Engineer: The target is purine nucleoside phosphoramidase: MAQRMAIMKKENVVAEETIFSKIIRREIPSDIVYQDDLVTAFRDISPQAPTHILIIPNILIPTVNDVSTEHEQALGRMITVAAKIAEQEGIAEDGYRLIMNTNRHGGQEVYHIHMHLLGGRPLGPMLAHKGL

The starting design is a 78-residue minibinder: PPPDQSPAEYHAEALTLLDRLQRFIDEYKARLADSGGDDASDAASLRYLRLAFKKTKRRAKRYYRDYRRQERRRRRRQ

The predicted pose of the binder on its target:
Amino acid sequence: MAQRMAIMKKENVVAEETIFSKIIRREIPSDIVYQDDLVTAFRDISPQAPTHILIIPNILIPTVNDVSTEHEQALGRMITVAAKIAEQEGIAEDGYRLIMNTNRHGGQEVYHIHMHLLGGRPLGPMLAHKGL
Amino acid sequence: PPPDQSPAEYHAEALTLLDRLQRFIDEYKARLADSGGDDASDAASLRYLRLAFKKTKRRAKRYYRDYRRQERRRRRRQ
């Protein structure tokens, strides 16, 4: 299993699937709020705000560093879906934050890119401490 | 949840999900054991699955309680 991951990284491919792949296929329980042929959006299981939704491409892209021009339609769909969900959640007027984390310093845990939609309360400063 | 489903139907669905989640938990535990616990992505996935299991188990208990309450009302009307 570890060798398979290393081989896939060597070929510029990380894993055949992730836990988010199972959510997209509805194999594990999740609160899916939007799904089409390009993207899936579901509520974070451990929300950090009254609205905390993850918006992901259905195709597995491990990190933002792995995107290319053929991914642009899915990536653009993530943004338009975020705006639609923000309206449905009632947070469009007061505002919200969109975050994509990349690799260790960005705090990425699942290597299937996902955009956090956070809202429903004031979110505070961009970072907890200045100088981080 | 769908508005037309009964507590008994929700309970049965929750039990099916618990079984599936347990199988995935076992899968990811094995993957982590095989990697010596060094795969951060597998660790995050296992943490997710355990949280999903806990939430689903709580839902199953609530649906069972609602089913029991509905049955008590039905018996009183008979």

Where do they meet?

Analyst: The binder's first helix lies against target Lys22 and the loop from Glu27 to Pro29. Its second helix reaches target Ile19, Ile23, Ile28, Ile45 and Glu109, making a largely hydrophobic site with some charged residues. All structures and binding outcomes here are computed, not measured.

Engineer: The first round changes binder phenylalanine 24, which rests against target Lys22 and Ile28, to tyrosine. What happens to binding?

Analyst: It is predicted to rise sharply, and this becomes the template, the design that further mutations build on. The ring keeps both contacts and adds a hydrogen bond to target Glu27, so the hydroxyl probably explains the gain.

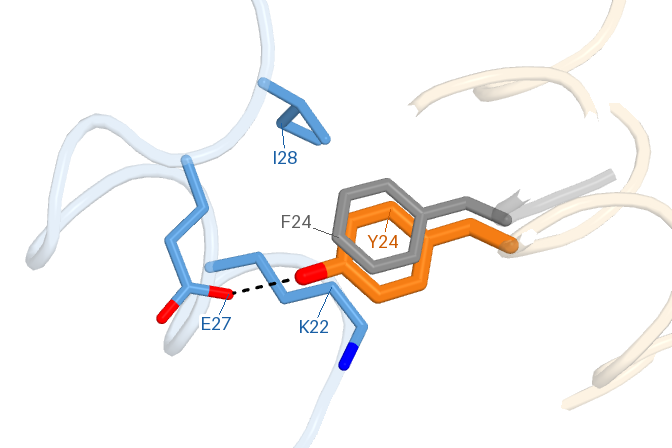
Binder phenylalanine 24 to tyrosine, with the old side chain gray, the new one orange, and target Lys22, Glu27 and Ile28 blue. Each close-up shows one of several predicted models, with close polar atoms joined by dashes; some don't hold up in repeat predictions, and the text doesn't count them.

Engineer: Binder Arg47 forms a salt bridge with target Glu109. Does arginine 47 to lysine strengthen or weaken the complex?

Analyst: Neither, in the prediction, so the template stands. Lysine makes no lasting target contact, suggesting that this bridge contributes little.

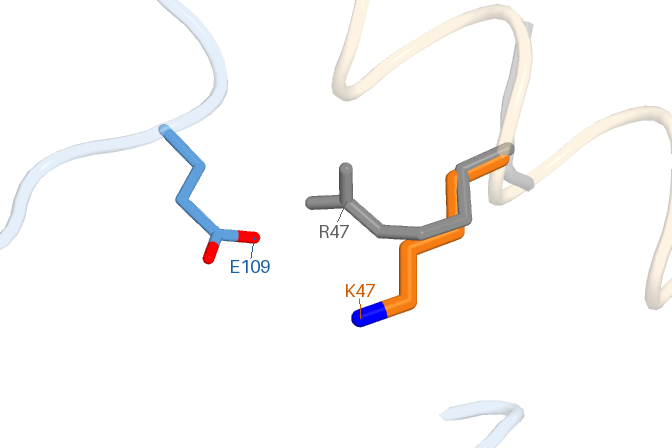
Binder arginine 47 to lysine, with target Glu109.

Engineer: Binder Tyr24 touches target Lys22, Glu27 and Ile28. With tyrosine 24 to tryptophan, does the binder hold on as well?

Analyst: No, it is expected to hold less well, and tyrosine stays. Tryptophan keeps the packing but loses the Glu27 hydrogen bond. Binder Leu21, Leu49 and Lys55 also lose contacts, perhaps because the larger ring shifts the helices.

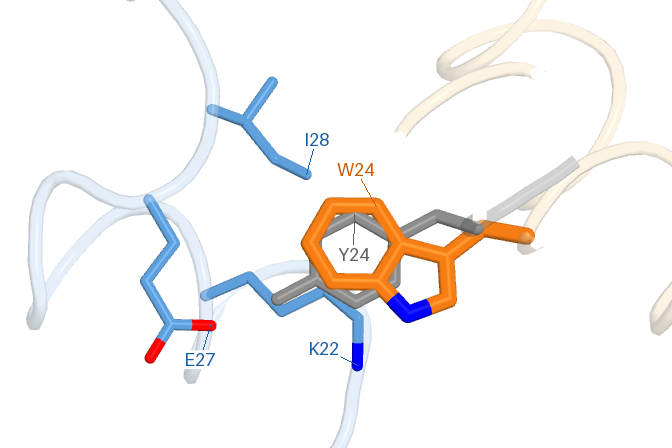
Binder tyrosine 24 to tryptophan, with target Lys22, Glu27 and Ile28.

Engineer: Binder Ala52, in the second helix, only grazes target Ile45. What happens with alanine 52 to glycine?

Analyst: Predicted binding falls steeply, so the template is unchanged. Glycine brushes target Pro29 and Ile45, while binder Tyr48 loses target Ile19 and binder Lys55 loses target Ile45. Having no side chain may make the helix too flexible here.

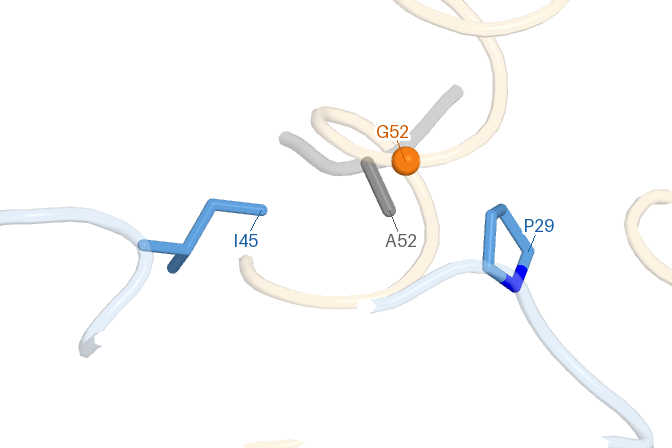
Binder alanine 52 to glycine, with target Pro29 and Ile45.

Engineer: On the same helix, binder Ser45 sits against target Ile19. Does serine 45 to glutamate strengthen or weaken the complex?

Analyst: It strengthens the modelled complex and joins the template. Glutamate touches target Thr18, Ile19 and Val110 and hydrogen-bonds to the Ile19 backbone. Its length probably brings an acceptor within reach of that backbone.

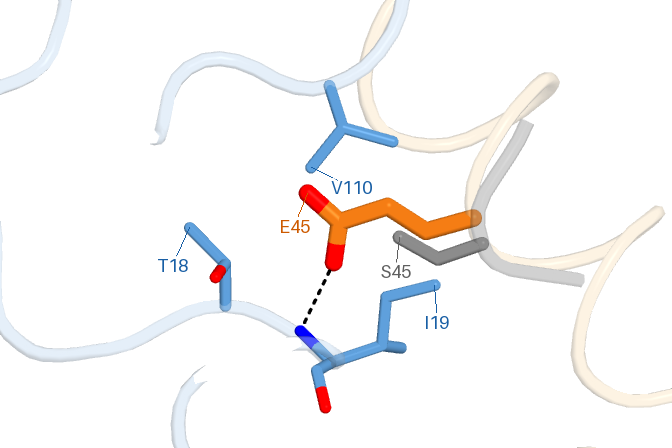
Binder serine 45 to glutamate, with target Thr18, Ile19 and Val110.

Engineer: This round combines binder leucine 17 to aspartate, alanine 40 to arginine, tyrosine 48 to isoleucine and alanine 52 to threonine. Leu17 touches target Pro29, Ala40 has no steady partner, Tyr48 covers target Ile19, Ile23 and Ile45, and Ala52 grazes that Ile45. Does the binder hold on as well?

Analyst: Yes, and better by prediction, so all four enter the template. Asp17 keeps target Pro29, Arg40 hydrogen-bonds to the target Gln108 backbone, Ile48 retains only target Ile19, and Thr52 makes glancing contacts. Binder Leu49 loses target Ile28. The new bond may outweigh the lost packing, but no single mutation can be credited.

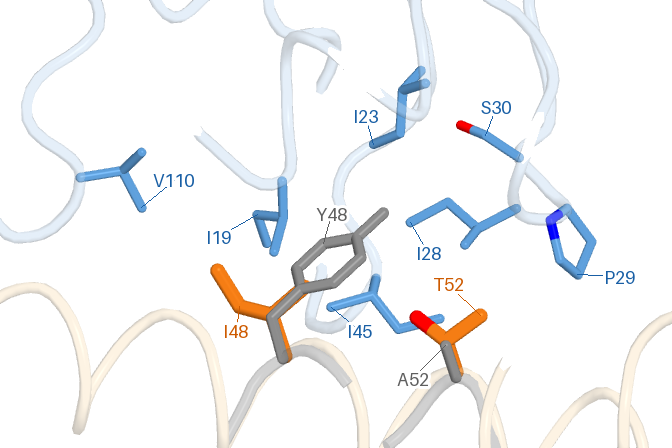
Binder tyrosine 48 to isoleucine and alanine 52 to threonine, with target residues including Ile19, Ile23, Pro29 and Ile45.

Engineer: Binder Arg31, in the first helix, has no stable target contact. What happens with arginine 31 to lysine?

Analyst: Predicted binding stays put, as does the template. Lysine finds no partner either, which probably explains the indifference.

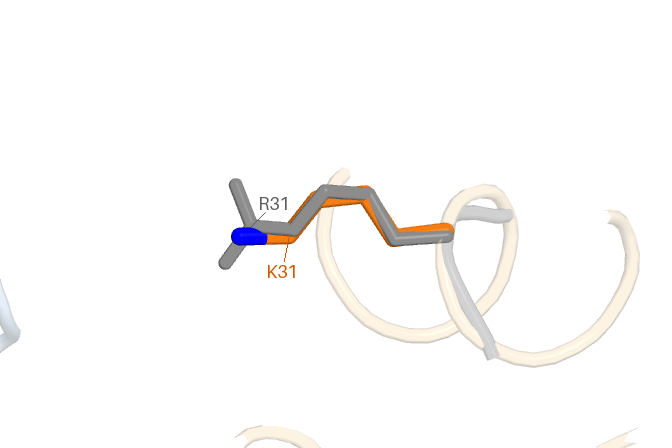
Binder arginine 31 to lysine, with no target residue close enough to draw.

Engineer: Now take binder leucine 21 to isoleucine, tyrosine 24 to lysine, serine 41 to alanine and glutamate 45 to aspartate. Leu21 touches target Ile28 and Pro29, Ser41 skims target Glu109 to Tyr111, and Tyr24 and Glu45 hydrogen-bond to target Glu27 and Ile19 respectively. Is the complex stronger or weaker?

Analyst: Far weaker in the prediction, and the template stays. No reliable placement of the binder emerges, so contacts cannot explain it. Removing the ring and shortening the acid are plausible causes.

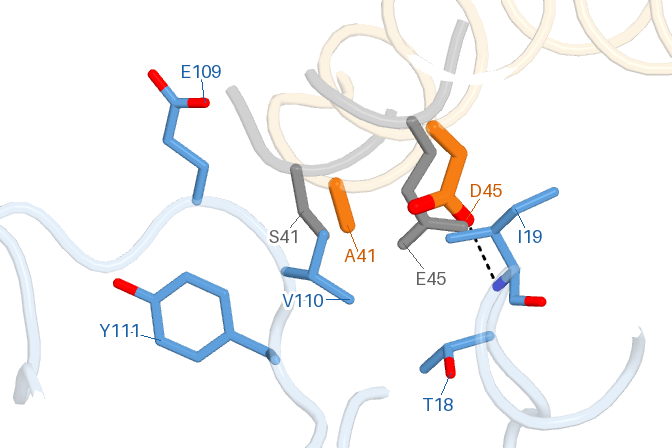
Binder glutamate 45 to aspartate and serine 41 to alanine, with target Thr18, Ile19, Glu109, Val110 and Tyr111.

Engineer: Consider binder alanine 44 to methionine, glutamate 45 to arginine, isoleucine 48 to tyrosine and leucine 51 to tyrosine. Ala44 meets target Glu109, Glu45 and Ile48 share target Ile19, and Leu51 meets target Ile45. Does the binder hold on as well?

Analyst: No, its predicted hold is much poorer, and none is kept. The bound arrangement is again uncertain. Charge reversal or added bulk might be responsible.

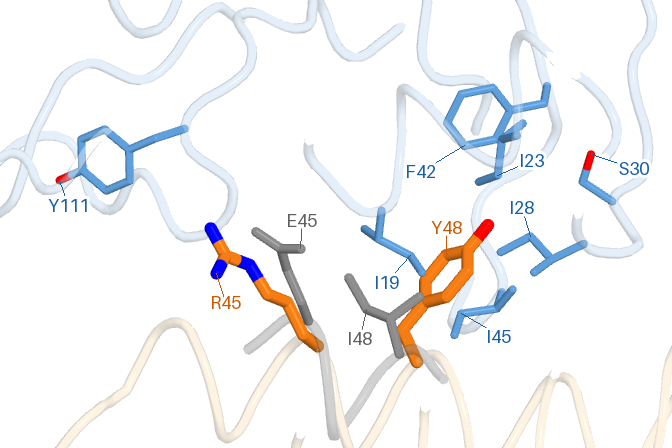
Binder glutamate 45 to arginine and isoleucine 48 to tyrosine, with target residues including Ile19, Ile23, Ile45 and Tyr111.

Engineer: Binder Lys55 leans on target Ile45. What happens with lysine 55 to methionine?

Analyst: Computed binding is about level, so lysine stays. Methionine keeps the contact, suggesting that it needs no charge, although binder Arg40 loses its hydrogen bond.

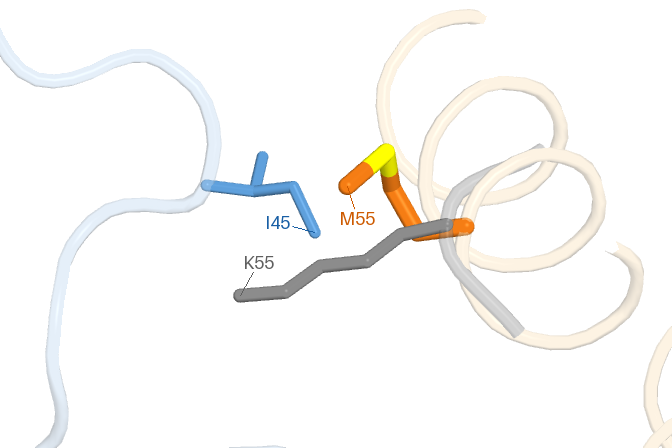
Binder lysine 55 to methionine, with target Ile45.

Engineer: Binder Leu21 nestles against target Ile28 and Pro29. Does leucine 21 to tryptophan strengthen or weaken the complex?

Analyst: It greatly weakens the modelled complex and is dropped. Tryptophan touches both residues, and hydrogen bonds to the target backbone appear elsewhere, but binder Asp17 and Arg20 lose their packing against target Pro29 and Glu27. The bulky ring may push the first helix out of position.

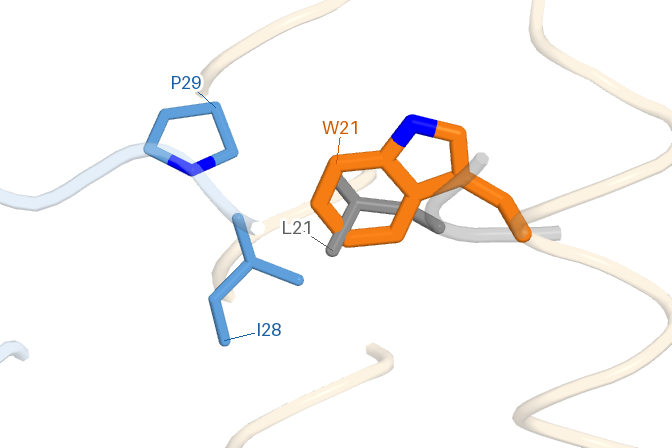
Binder leucine 21 to tryptophan, with target Ile28 and Pro29.

Engineer: Binder Arg23 has no regular target partner. With arginine 23 to alanine, does the binder hold on as well?

Analyst: Yes, about as well by prediction, and the template stands. Alanine has no partner either. Binder Arg40 again loses its hydrogen bond, which suggests that bond is dispensable.

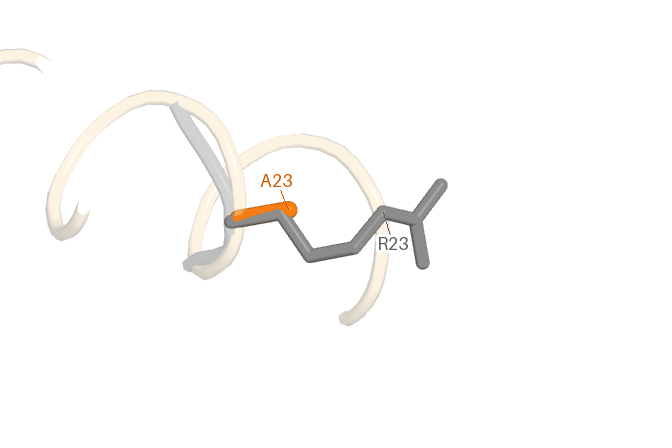
Binder arginine 23 to alanine, with no target residue close enough to draw.

Engineer: Next come binder arginine 20 to histidine, leucine 21 to isoleucine, leucine 49 to phenylalanine and leucine 51 to histidine. Arg20 bonds to the target Glu27 backbone, Leu21 touches target Ile28 and Pro29, Leu49 target Ile19, and Leu51 target Ile45. What happens to binding?

Analyst: It is predicted to drop sharply, so none is kept. His20 preserves the old contacts, Phe49 adds target Lys22 and Ile28, and His51 adds a hydrogen bond to target Ser46. However, Ile21 loses target Ile28, and binder Glu45 loses target Val110. Poorer fit at position 21 may contribute, though this round cannot isolate it.

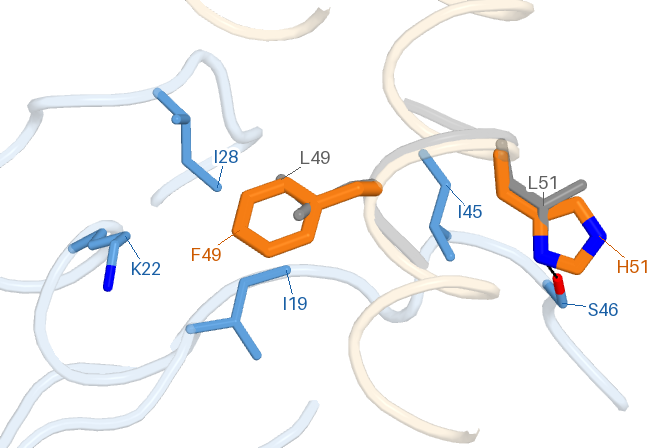
Binder leucine 49 to phenylalanine and leucine 51 to histidine, with target Ile19, Lys22, Ile28, Ile45 and Ser46.

Engineer: Take binder aspartate 17 to glutamate, alanine 44 to leucine, glutamate 45 to alanine and arginine 59 to glutamine. Asp17 and, faintly, Arg59 touch target Pro29, Ala44 meets target Glu109, and Glu45 spans target Thr18, Ile19 and Val110. Is the complex stronger or weaker?

Analyst: Much weaker as computed, leaving the template unchanged. Glu17 keeps its contact, Leu44 adds target Val110, and Gln59 has no steady partner. Ala45 retains only packing against target Ile19, while binder Arg40, Arg47 and Lys55 lose contacts. Losing the glutamate's backbone bond is a plausible contributor.

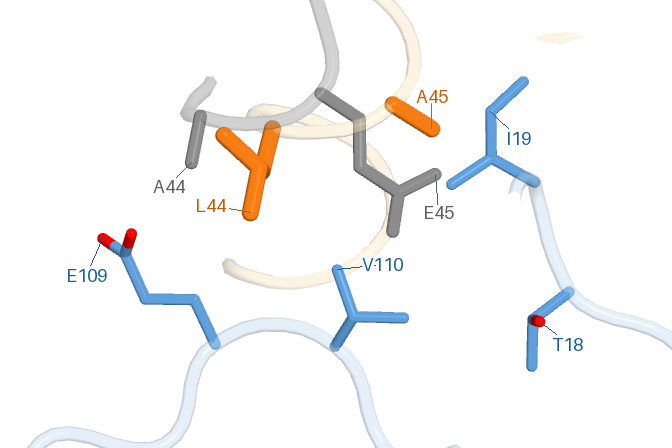
Binder glutamate 45 to alanine and alanine 44 to leucine, with target Thr18, Ile19, Glu109 and Val110.

Engineer: Another round has binder aspartate 17 to asparagine, arginine 20 to glutamate, tyrosine 24 to glutamine and isoleucine 48 to methionine. Asp17 touches target Pro29, Arg20 and Tyr24 bond to target Glu27, and Ile48 touches target Ile19. Does the binder hold on as well?

Analyst: No, it is expected to hold less well, and the template stays. Asn17 keeps its contact, Gln24 bonds to target Lys22, Met48 adds target Phe20 and Val110, and salt bridges form to target Asp31. These apparently fail to repay the loss of both Glu27 hydrogen bonds and the ring's packing against target Ile28.

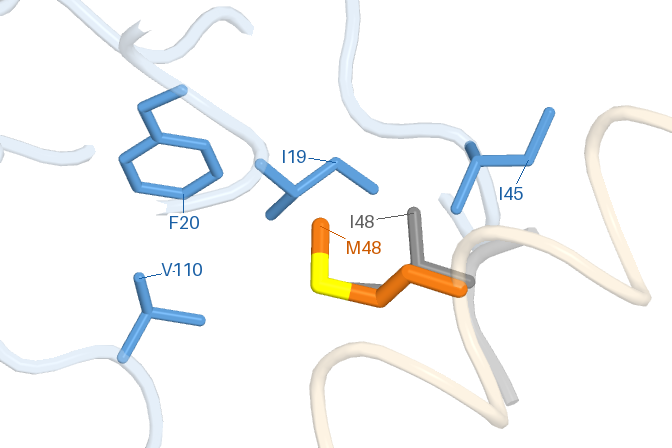
Binder isoleucine 48 to methionine, with target Ile19, Phe20, Ile45 and Val110.

Engineer: Binder Tyr28 rests on target Ile19. What happens with tyrosine 28 to lysine?

Analyst: Predicted binding hardly moves, and tyrosine stays. Lysine has no lasting contact, and binder Glu45 loses target Val110, so neither contact seems essential.

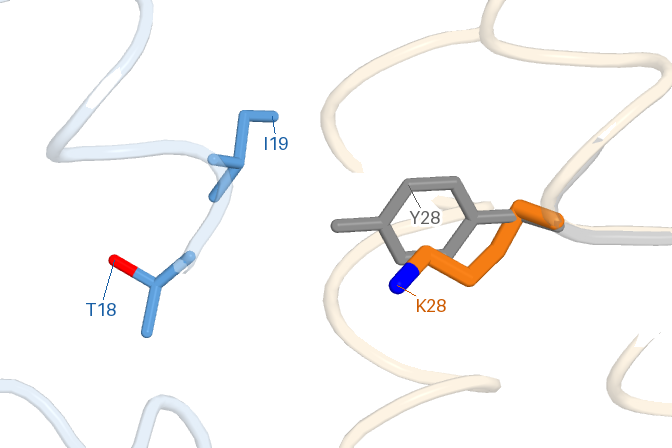
Binder tyrosine 28 to lysine, with target Thr18 and Ile19.

Engineer: Which design comes out best?

Analyst: The template from the sixth round: PPPDQSPAEYHAEALTDLDRLQRYIDEYKARLADSGGDDRSDAAELRILRLTFKKTKRRAKRYYRDYRRQERRRRRRQ

It carries Asp17, Tyr24, Arg40, Glu45, Ile48 and Thr52, and is predicted to bind far better than the start, with a confidently modelled interface.

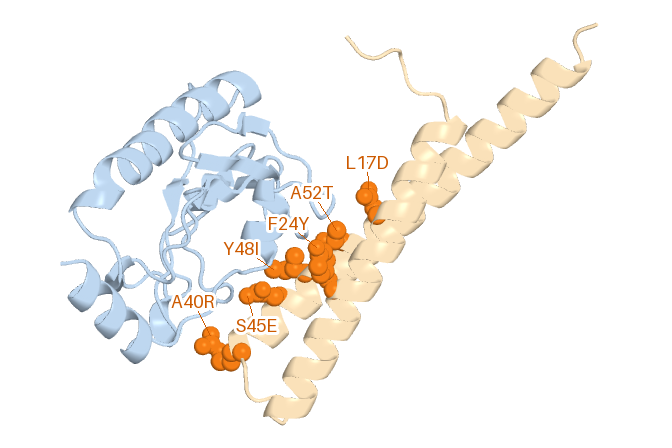
The final complex, with the target pale blue, the binder pale orange and side chains that differ from the start as orange spheres.

Engineer: What does this target want from a binder?

Analyst: The predictions favor snug packing supported by well-placed hydrogen bonds. On the binder's first helix, that means leucine at 21 against target Ile28 and Pro29, and tyrosine at 24 reaching target Glu27. On the second, they favor glutamate at 45 for the target Ile19 backbone, with aliphatic side chains at 48, 49 and 51 covering target Ile19 and Ile45, though those three change only in combinations.

Binder positions 23, 28, 31, 47 and 55 tolerate the substitutions tried. The predictions disfavor tryptophan at 21 or 24, glycine at 52, and the combinations that replace Leu21, Tyr24 or Glu45, even when new contacts appear elsewhere.